Designing a nanobody against a Micromonospora PknH-like protein

The target is a PknH-like extracellular domain-containing protein from Micromonospora.

Target sequence: MRTKTGHEANLRVEASTPATAEEAASLYRGTRQATGMASAGPVAGVGEEAEAFTKQSTPGFKYAEYMVHSRTGNLVVKVWLAVGGDSFTPTETLAARAVAILSATRSAVPVA

Starting nanobody, numbered sequentially rather than by an antibody scheme: QVQLQESGGGLVQSGGSLRLSCAASRNILSFLYMGWYRQAPGNQRELVASINPGGRTAYVDSVKGRFTISRDIAENTVYLQMNSLNPEDTAVYYCKGTEPRRFGLEDYWGKGTQVTVSS

Co-folded model of the target and the binder:
């Protein structure tokens, strides 16, 4: 995937509806435990619980990653965005885009 | 699943040249980037050169003008041409591939190939 400015961008989105709220909470905690990224704290307004993570790396290019996930009842939504280029994309920019995608995804998931 | 195999290392005199190869078990364009790293005894593994799917390259300052990263997409192989070698280039050289997997970046490393530059 390529941006209009020539930056390399990658997006992953997942929405899950386990049978129970307990299973959803377990999935949410599992994401927190499995990430190799640094906590960026809670995110308001996108679920009963939501939090974000960030990571920067320089494999000859400057990659900035942002992940946000949320749980509401039995719905878990996870968005991961990474952008690489000659400079680090600011965390605020990644956050705004990732949270917007997460919100749209929550709204699009059919309810049982 | 992903296998990276380096070759081309060896012993060479100062001022000499070597060409390292890294054969990948899958299409090298599927990686977000591929690169060469090196580790000398007592040091941390450090980036030497990298290449992205679009063909853009990057080098650490100490090798610019002497080393060239390239690839053969049809052969799923990445190369490192090393010219004007000096003893400070002595290290184990590793091939790395990084791809987006699920919700993160995953690194795959080769086993490494020894490069020894004698004075």

All structures and effects here come from computing and comparing predicted interfaces, not from measurement.

1. T57V, in the binder's CDR2, is predicted to be tolerated, with no real gain. Replacing threonine's hydroxyl with a methyl leaves the nanobody as it began, without a reliable placement on the target, so there are no contacts to compare. The starting design remains the running best.

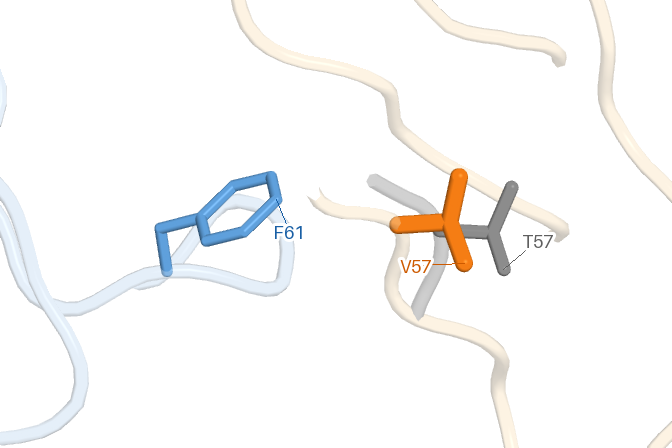
T57V is shown with target Phe61, with the old side chain in gray, the new one in orange and the target in blue. In every panel, a dashed line is a polar contact in that particular model; the text goes by what most predictions agree on, which may be fewer bonds.

2. P53G, also in CDR2, is predicted to be advantageous and becomes the running best. The nanobody now has a credible placement, although Gly53 only grazes target Glu8. The benefit may come from the backbone, since glycine allows loop shapes that proline's ring forbids.

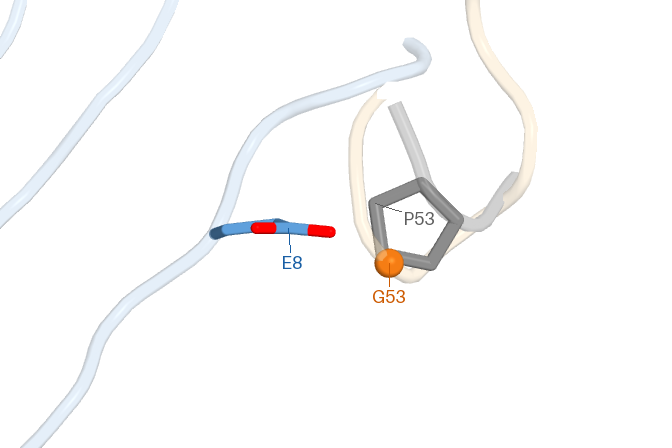
P53G is shown with target Glu8.

3. Together, A58K in CDR2 and D107S in CDR3 are predicted to be advantageous, and both are kept. Like the alanine, Lys58 rests against target Gly60 and Phe61, but it also forms a salt bridge with target Asp86, which binder Arg56 gives up. Position 107 makes no lasting contact before or after. The new charge pair is a plausible cause, though neither change is tested alone.

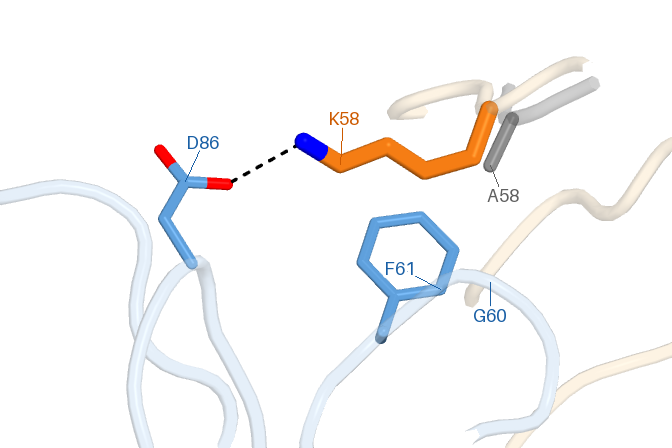
A58K is shown with target Gly60, Phe61 and Asp86.

4. L105F, in CDR3, is predicted to be damaging and is dropped. Leucine lies against target Glu65 and Trp80, and phenylalanine adds target Tyr63 and Ala82. Binder Arg56 regains its salt bridge, but binder Ser50 leaves target Phe61 and binder Pro100 leaves target Trp80. The larger ring may gain its contacts by displacing other parts of the interface.

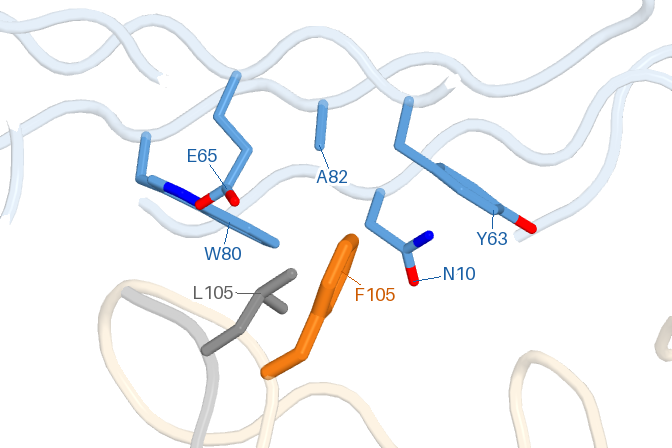
L105F is shown with target Asn10, Tyr63, Glu65, Trp80 and Ala82.

5. The variant combining K58H, F103Y and L105K is predicted to be damaging, so the running best stands. His58 hydrogen-bonds to the backbone of target Gly60 but loses target Phe61 and Asp86. In CDR3, position 103 trades a faint contact with target Lys78 for target Thr31, Ala34 and Thr35. Lys105 pairs with target Glu65, yet leaves target Trp80 and approaches the like charge of target Lys55. Any of these shifts could contribute.

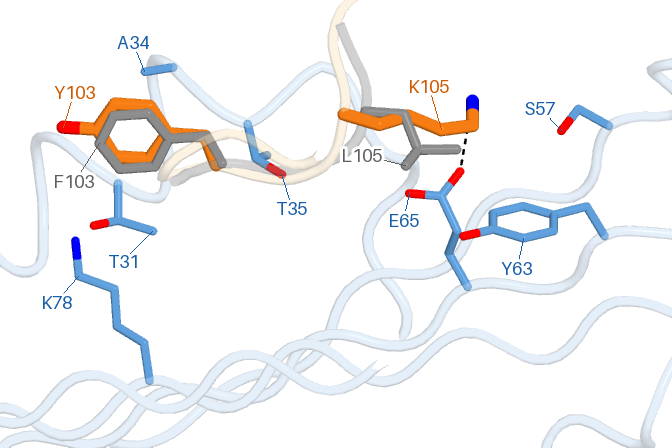
F103Y and L105K are shown with target residues including Thr31, Ala34, Thr35, Tyr63, Glu65 and Lys78.

6. G53S, T57A and P100T are predicted to be tolerated as a group, leaving the running best unchanged. Ser53 hydrogen-bonds to target Glu8, while position 57 still only brushes target Phe61. In CDR3, Thr100 keeps proline's contact with target Trp80, reaches target Asn10 and hydrogen-bonds to target Arg12. Losses elsewhere, including the backbone bond from binder Gly54 to target Glu8, may cancel these gains.

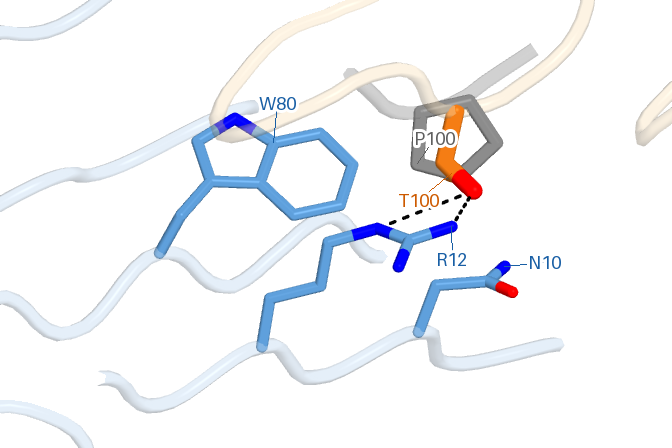
P100T is shown with target Asn10, Arg12 and Trp80.

7. On its own, P100N is predicted to be damaging, and proline stays. Asn100 retains target Trp80 and adds target Arg12, without the hydrogen bonds threonine made there. Contacts in CDR2 are both gained and lost, giving no clear explanation. Perhaps asparagine sacrifices proline's rigidity for too little in return.

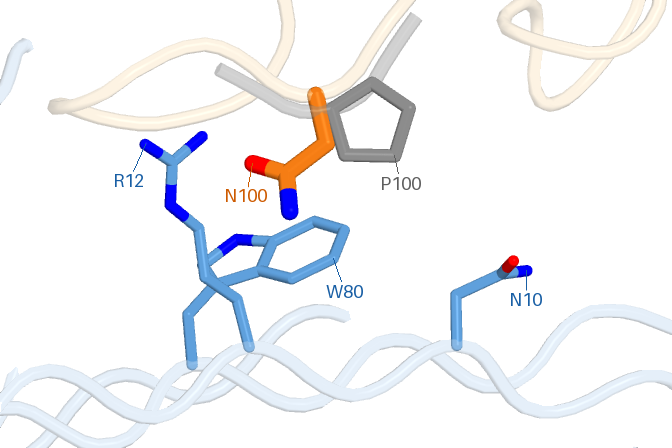
P100N is shown with target Asn10, Arg12 and Trp80.

8. R102G, in CDR3, is predicted to be advantageous and joins the running best. Arginine forms a salt bridge with target Glu14 but also sits near the positive target Lys78, whereas glycine merely skims target Arg12 and Trp80. Relief from repulsion or crowding may outweigh the lost bridge. Binder Arg56 also pairs with target Asp86 again, though it does so in some damaging variants too.

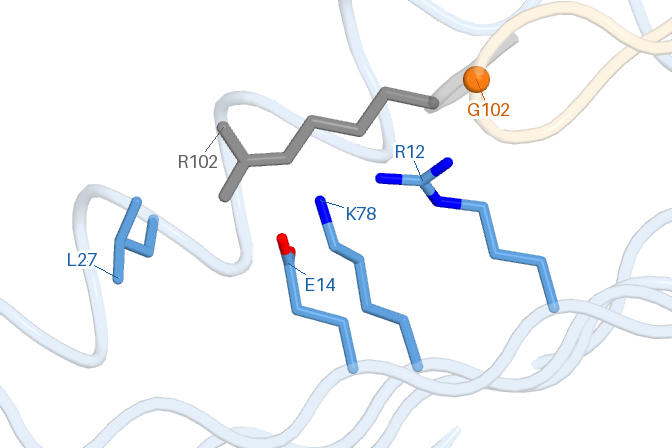
R102G is shown with target Arg12, Glu14, Leu27 and Lys78.

9. Combining N52V, G102W and G104Y is predicted to be severely damaging, and none is kept. Beforehand, binder Asn52 lies against target Phe61, and both CDR3 glycines lightly touch target Trp80. Afterward, the nanobody cannot be placed reliably. Two large rings may crowd a loop that needs glycine's flexibility, but the change at 52 could also matter.

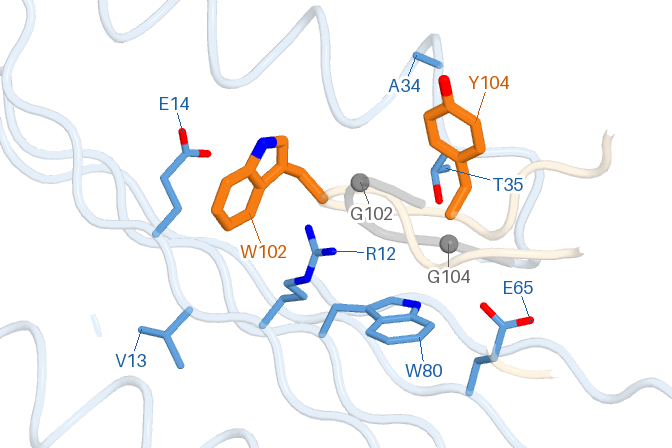
G102W and G104Y are shown with target residues including Arg12, Glu14, Glu65 and Trp80.

10. L32V and Y33V in CDR1, with E99L in CDR3, are predicted to be strongly advantageous, and all three carry forward. Val32 keeps target Tyr63 but releases target Asn10. Val33 holds target Phe61 and Tyr63, as tyrosine did, and adds target Pro59. Position 99 has no stable contact in either form. Binder Thr98 now meets target Pro59 as binder Leu47 leaves it, and binder Ser50 hydrogen-bonds to the backbone of target Gly60. Smaller side chains may let this target loop settle closer, but the credit belongs to the set.

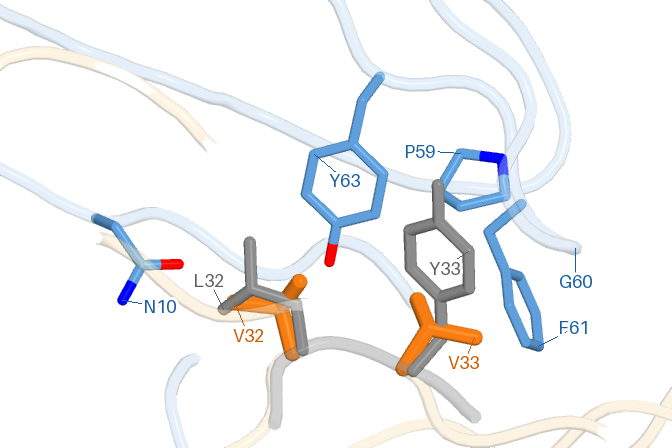
L32V and Y33V are shown with target Asn10, Pro59, Gly60, Phe61 and Tyr63.

11. The set V32L, F103H and L105F is predicted to be severely damaging and is discarded. Position 32 touches target Tyr63 either way. By now Phe103 lies against target Arg12, Glu14, Met67, Lys78 and Trp80; histidine loses the methionine while adding a backbone hydrogen bond to the tryptophan. Phe105 lacks the backbone bond that Leu105 now makes to target Glu65, and binder Lys58 loses its salt bridge. The cost may be spread over several sites.

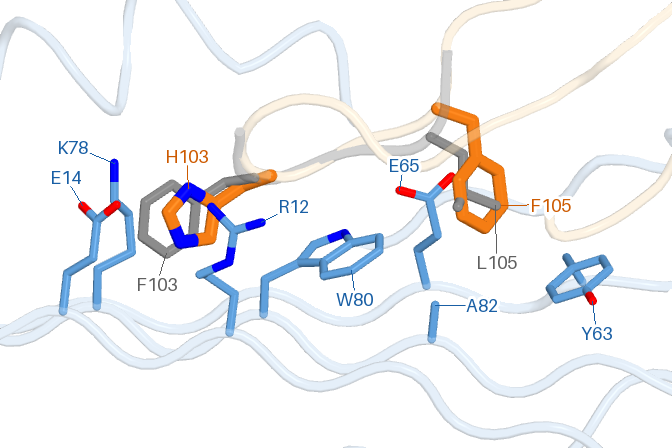
F103H and L105F are shown with target Arg12, Glu14, Tyr63, Glu65, Lys78, Trp80 and Ala82.

12. The single change L105E is predicted to be severely damaging. Leucine fits against target Tyr63, Glu65 and Trp80, whereas with glutamate no dependable complex emerges. A carboxylate probably suits neither the aromatic surface nor the neighboring negative charge. Leucine stays.

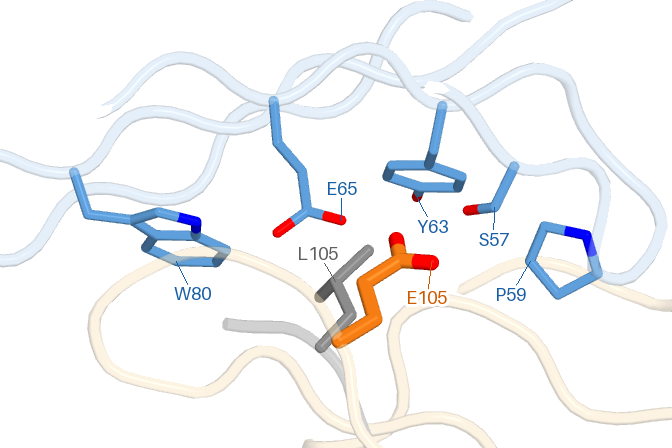
L105E, laid onto the earlier design's pose, is shown with target Ser57, Pro59, Tyr63, Glu65 and Trp80.

13. In CDR2, S50F is predicted to be damaging and is not adopted. Both residues touch target Gly60, but phenylalanine cannot make serine's hydrogen bond to its backbone. A small hydroxyl group seems to serve this spot better than hydrophobic bulk.

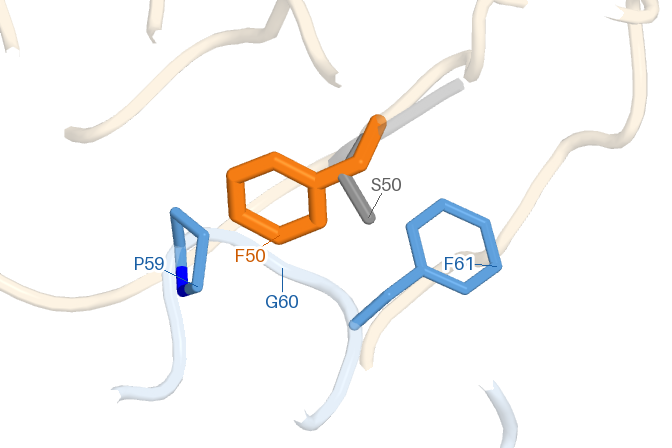
S50F is shown with target Pro59, Gly60 and Phe61.

14. G54S, in the same loop, is predicted to be tolerated, without displacing the running best. Serine preserves the backbone hydrogen bond to target Glu8, adds one from its side chain and touches target Arg2. Such polar contacts may yield little because they replace bonds to water.

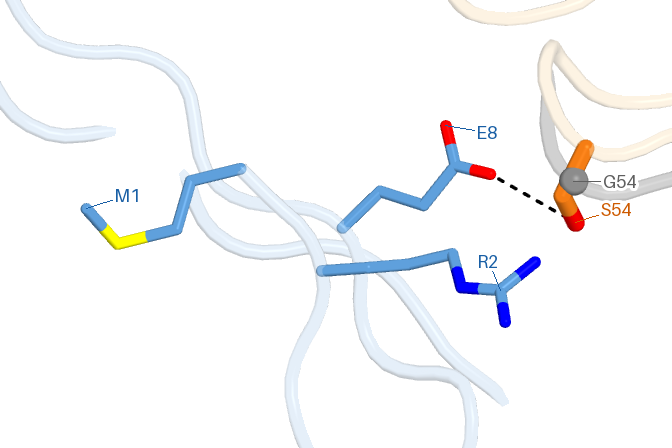
G54S is shown with target Met1, Arg2 and Glu8.

15. L105I is predicted to be damaging, so leucine is retained. Isoleucine still meets target Tyr63, Glu65 and Trp80, but the backbone hydrogen bond to that glutamate disappears. Branching next to the backbone may disturb the loop, suggesting that shape matters here as well as hydrophobicity.

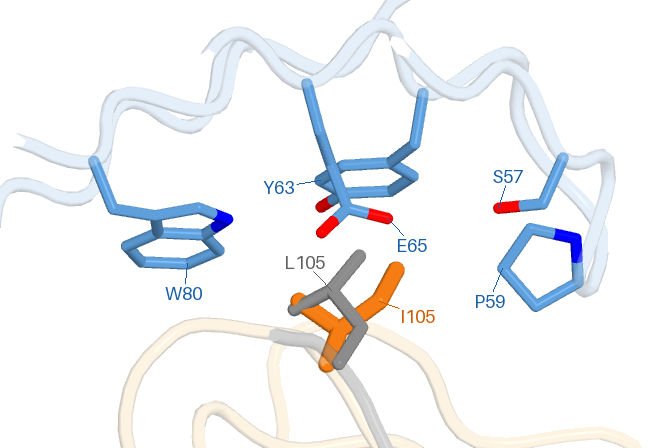
L105I is shown with target Ser57, Pro59, Tyr63, Glu65 and Trp80.

16. Made together, N52R, G54W and F103Y are predicted to be severely damaging and are set aside. In the running best, binder Asn52 and Gly54 engage target Glu8, and binder Phe103 occupies the patch around target Met67 and Trp80. The variant has no trustworthy placement. Crowding in CDR2 is plausible, as is a poorly accommodated hydroxyl at 103, but the effects cannot be separated.

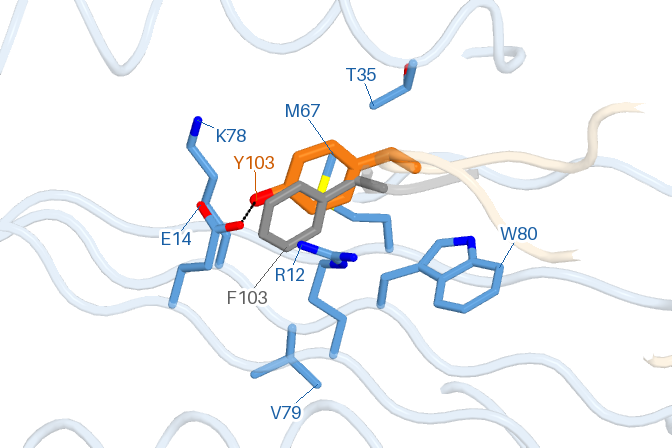
F103Y is shown with target residues including Arg12, Glu14, Met67, Lys78 and Trp80.

17. E106Q, in CDR3, is predicted to be tolerated, and the running best stays as it is. Neither residue contacts the target consistently, which may be why removing the charge matters little. Binder Phe103 slips away from target Met67 without evident cost.

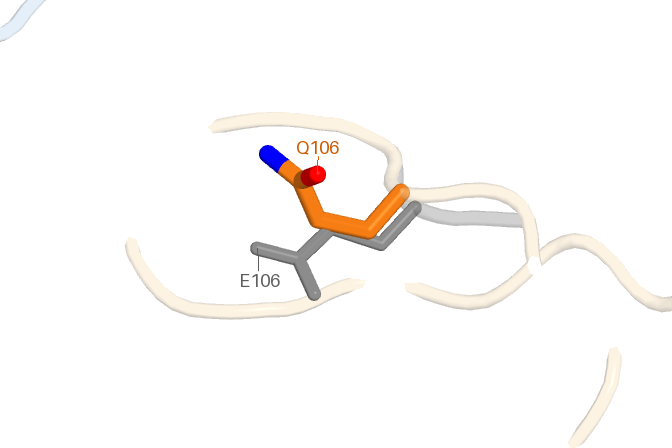
E106Q is shown with no target residue near enough to draw.

The best design overall carries L32V, Y33V, P53G, A58K, E99L, R102G and D107S. It is predicted to be far better than the start, with a confidently modelled interface.

Final sequence: QVQLQESGGGLVQSGGSLRLSCAASRNILSFVVMGWYRQAPGNQRELVASINGGGRTKYVDSVKGRFTISRDIAENTVYLQMNSLNPEDTAVYYCKGTLPRGFGLESYWGKGTQVTVSS

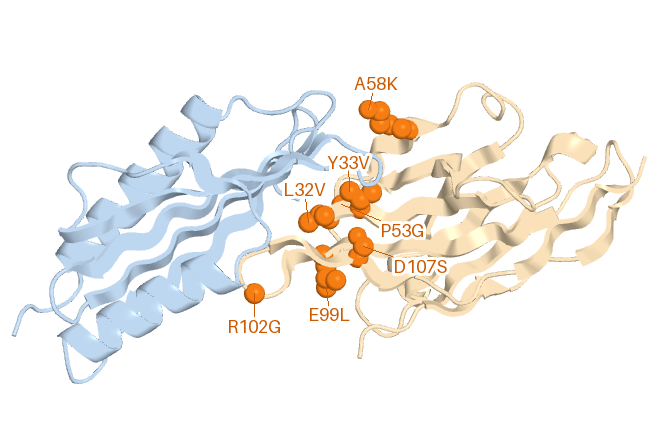
The final complex is shown with the target in pale blue, the binder in pale orange and the side chains that differ from the start as orange spheres.

The predictions favor a binder that covers two neighboring surfaces. On the target strands around Trp80, they favor nonpolar CDR3 side chains: proline at 100, phenylalanine at 103 and especially leucine at 105, whose backbone also bonds to target Glu65. Along the target loop from Pro59 to Phe61 and nearby Tyr63, they favor compact binder residues: valines at 32 and 33 (introduced together with Leu99), Thr98 and a hydrogen-bonding Ser50, supported by framework Leu47. At the edges, the binder's positive Arg56 and Lys58 pair with target Asp86, while its Asn52 and Gly54 meet target Glu8.

Glycine is favored over proline at binder position 53 and over arginine at 102. The predictions argue against a charged, aromatic or beta-branched residue at 105, phenylalanine at 50, asparagine at 100 and, less certainly, large rings in place of the loop glycines. Extra contacts alone do not ensure a predicted gain.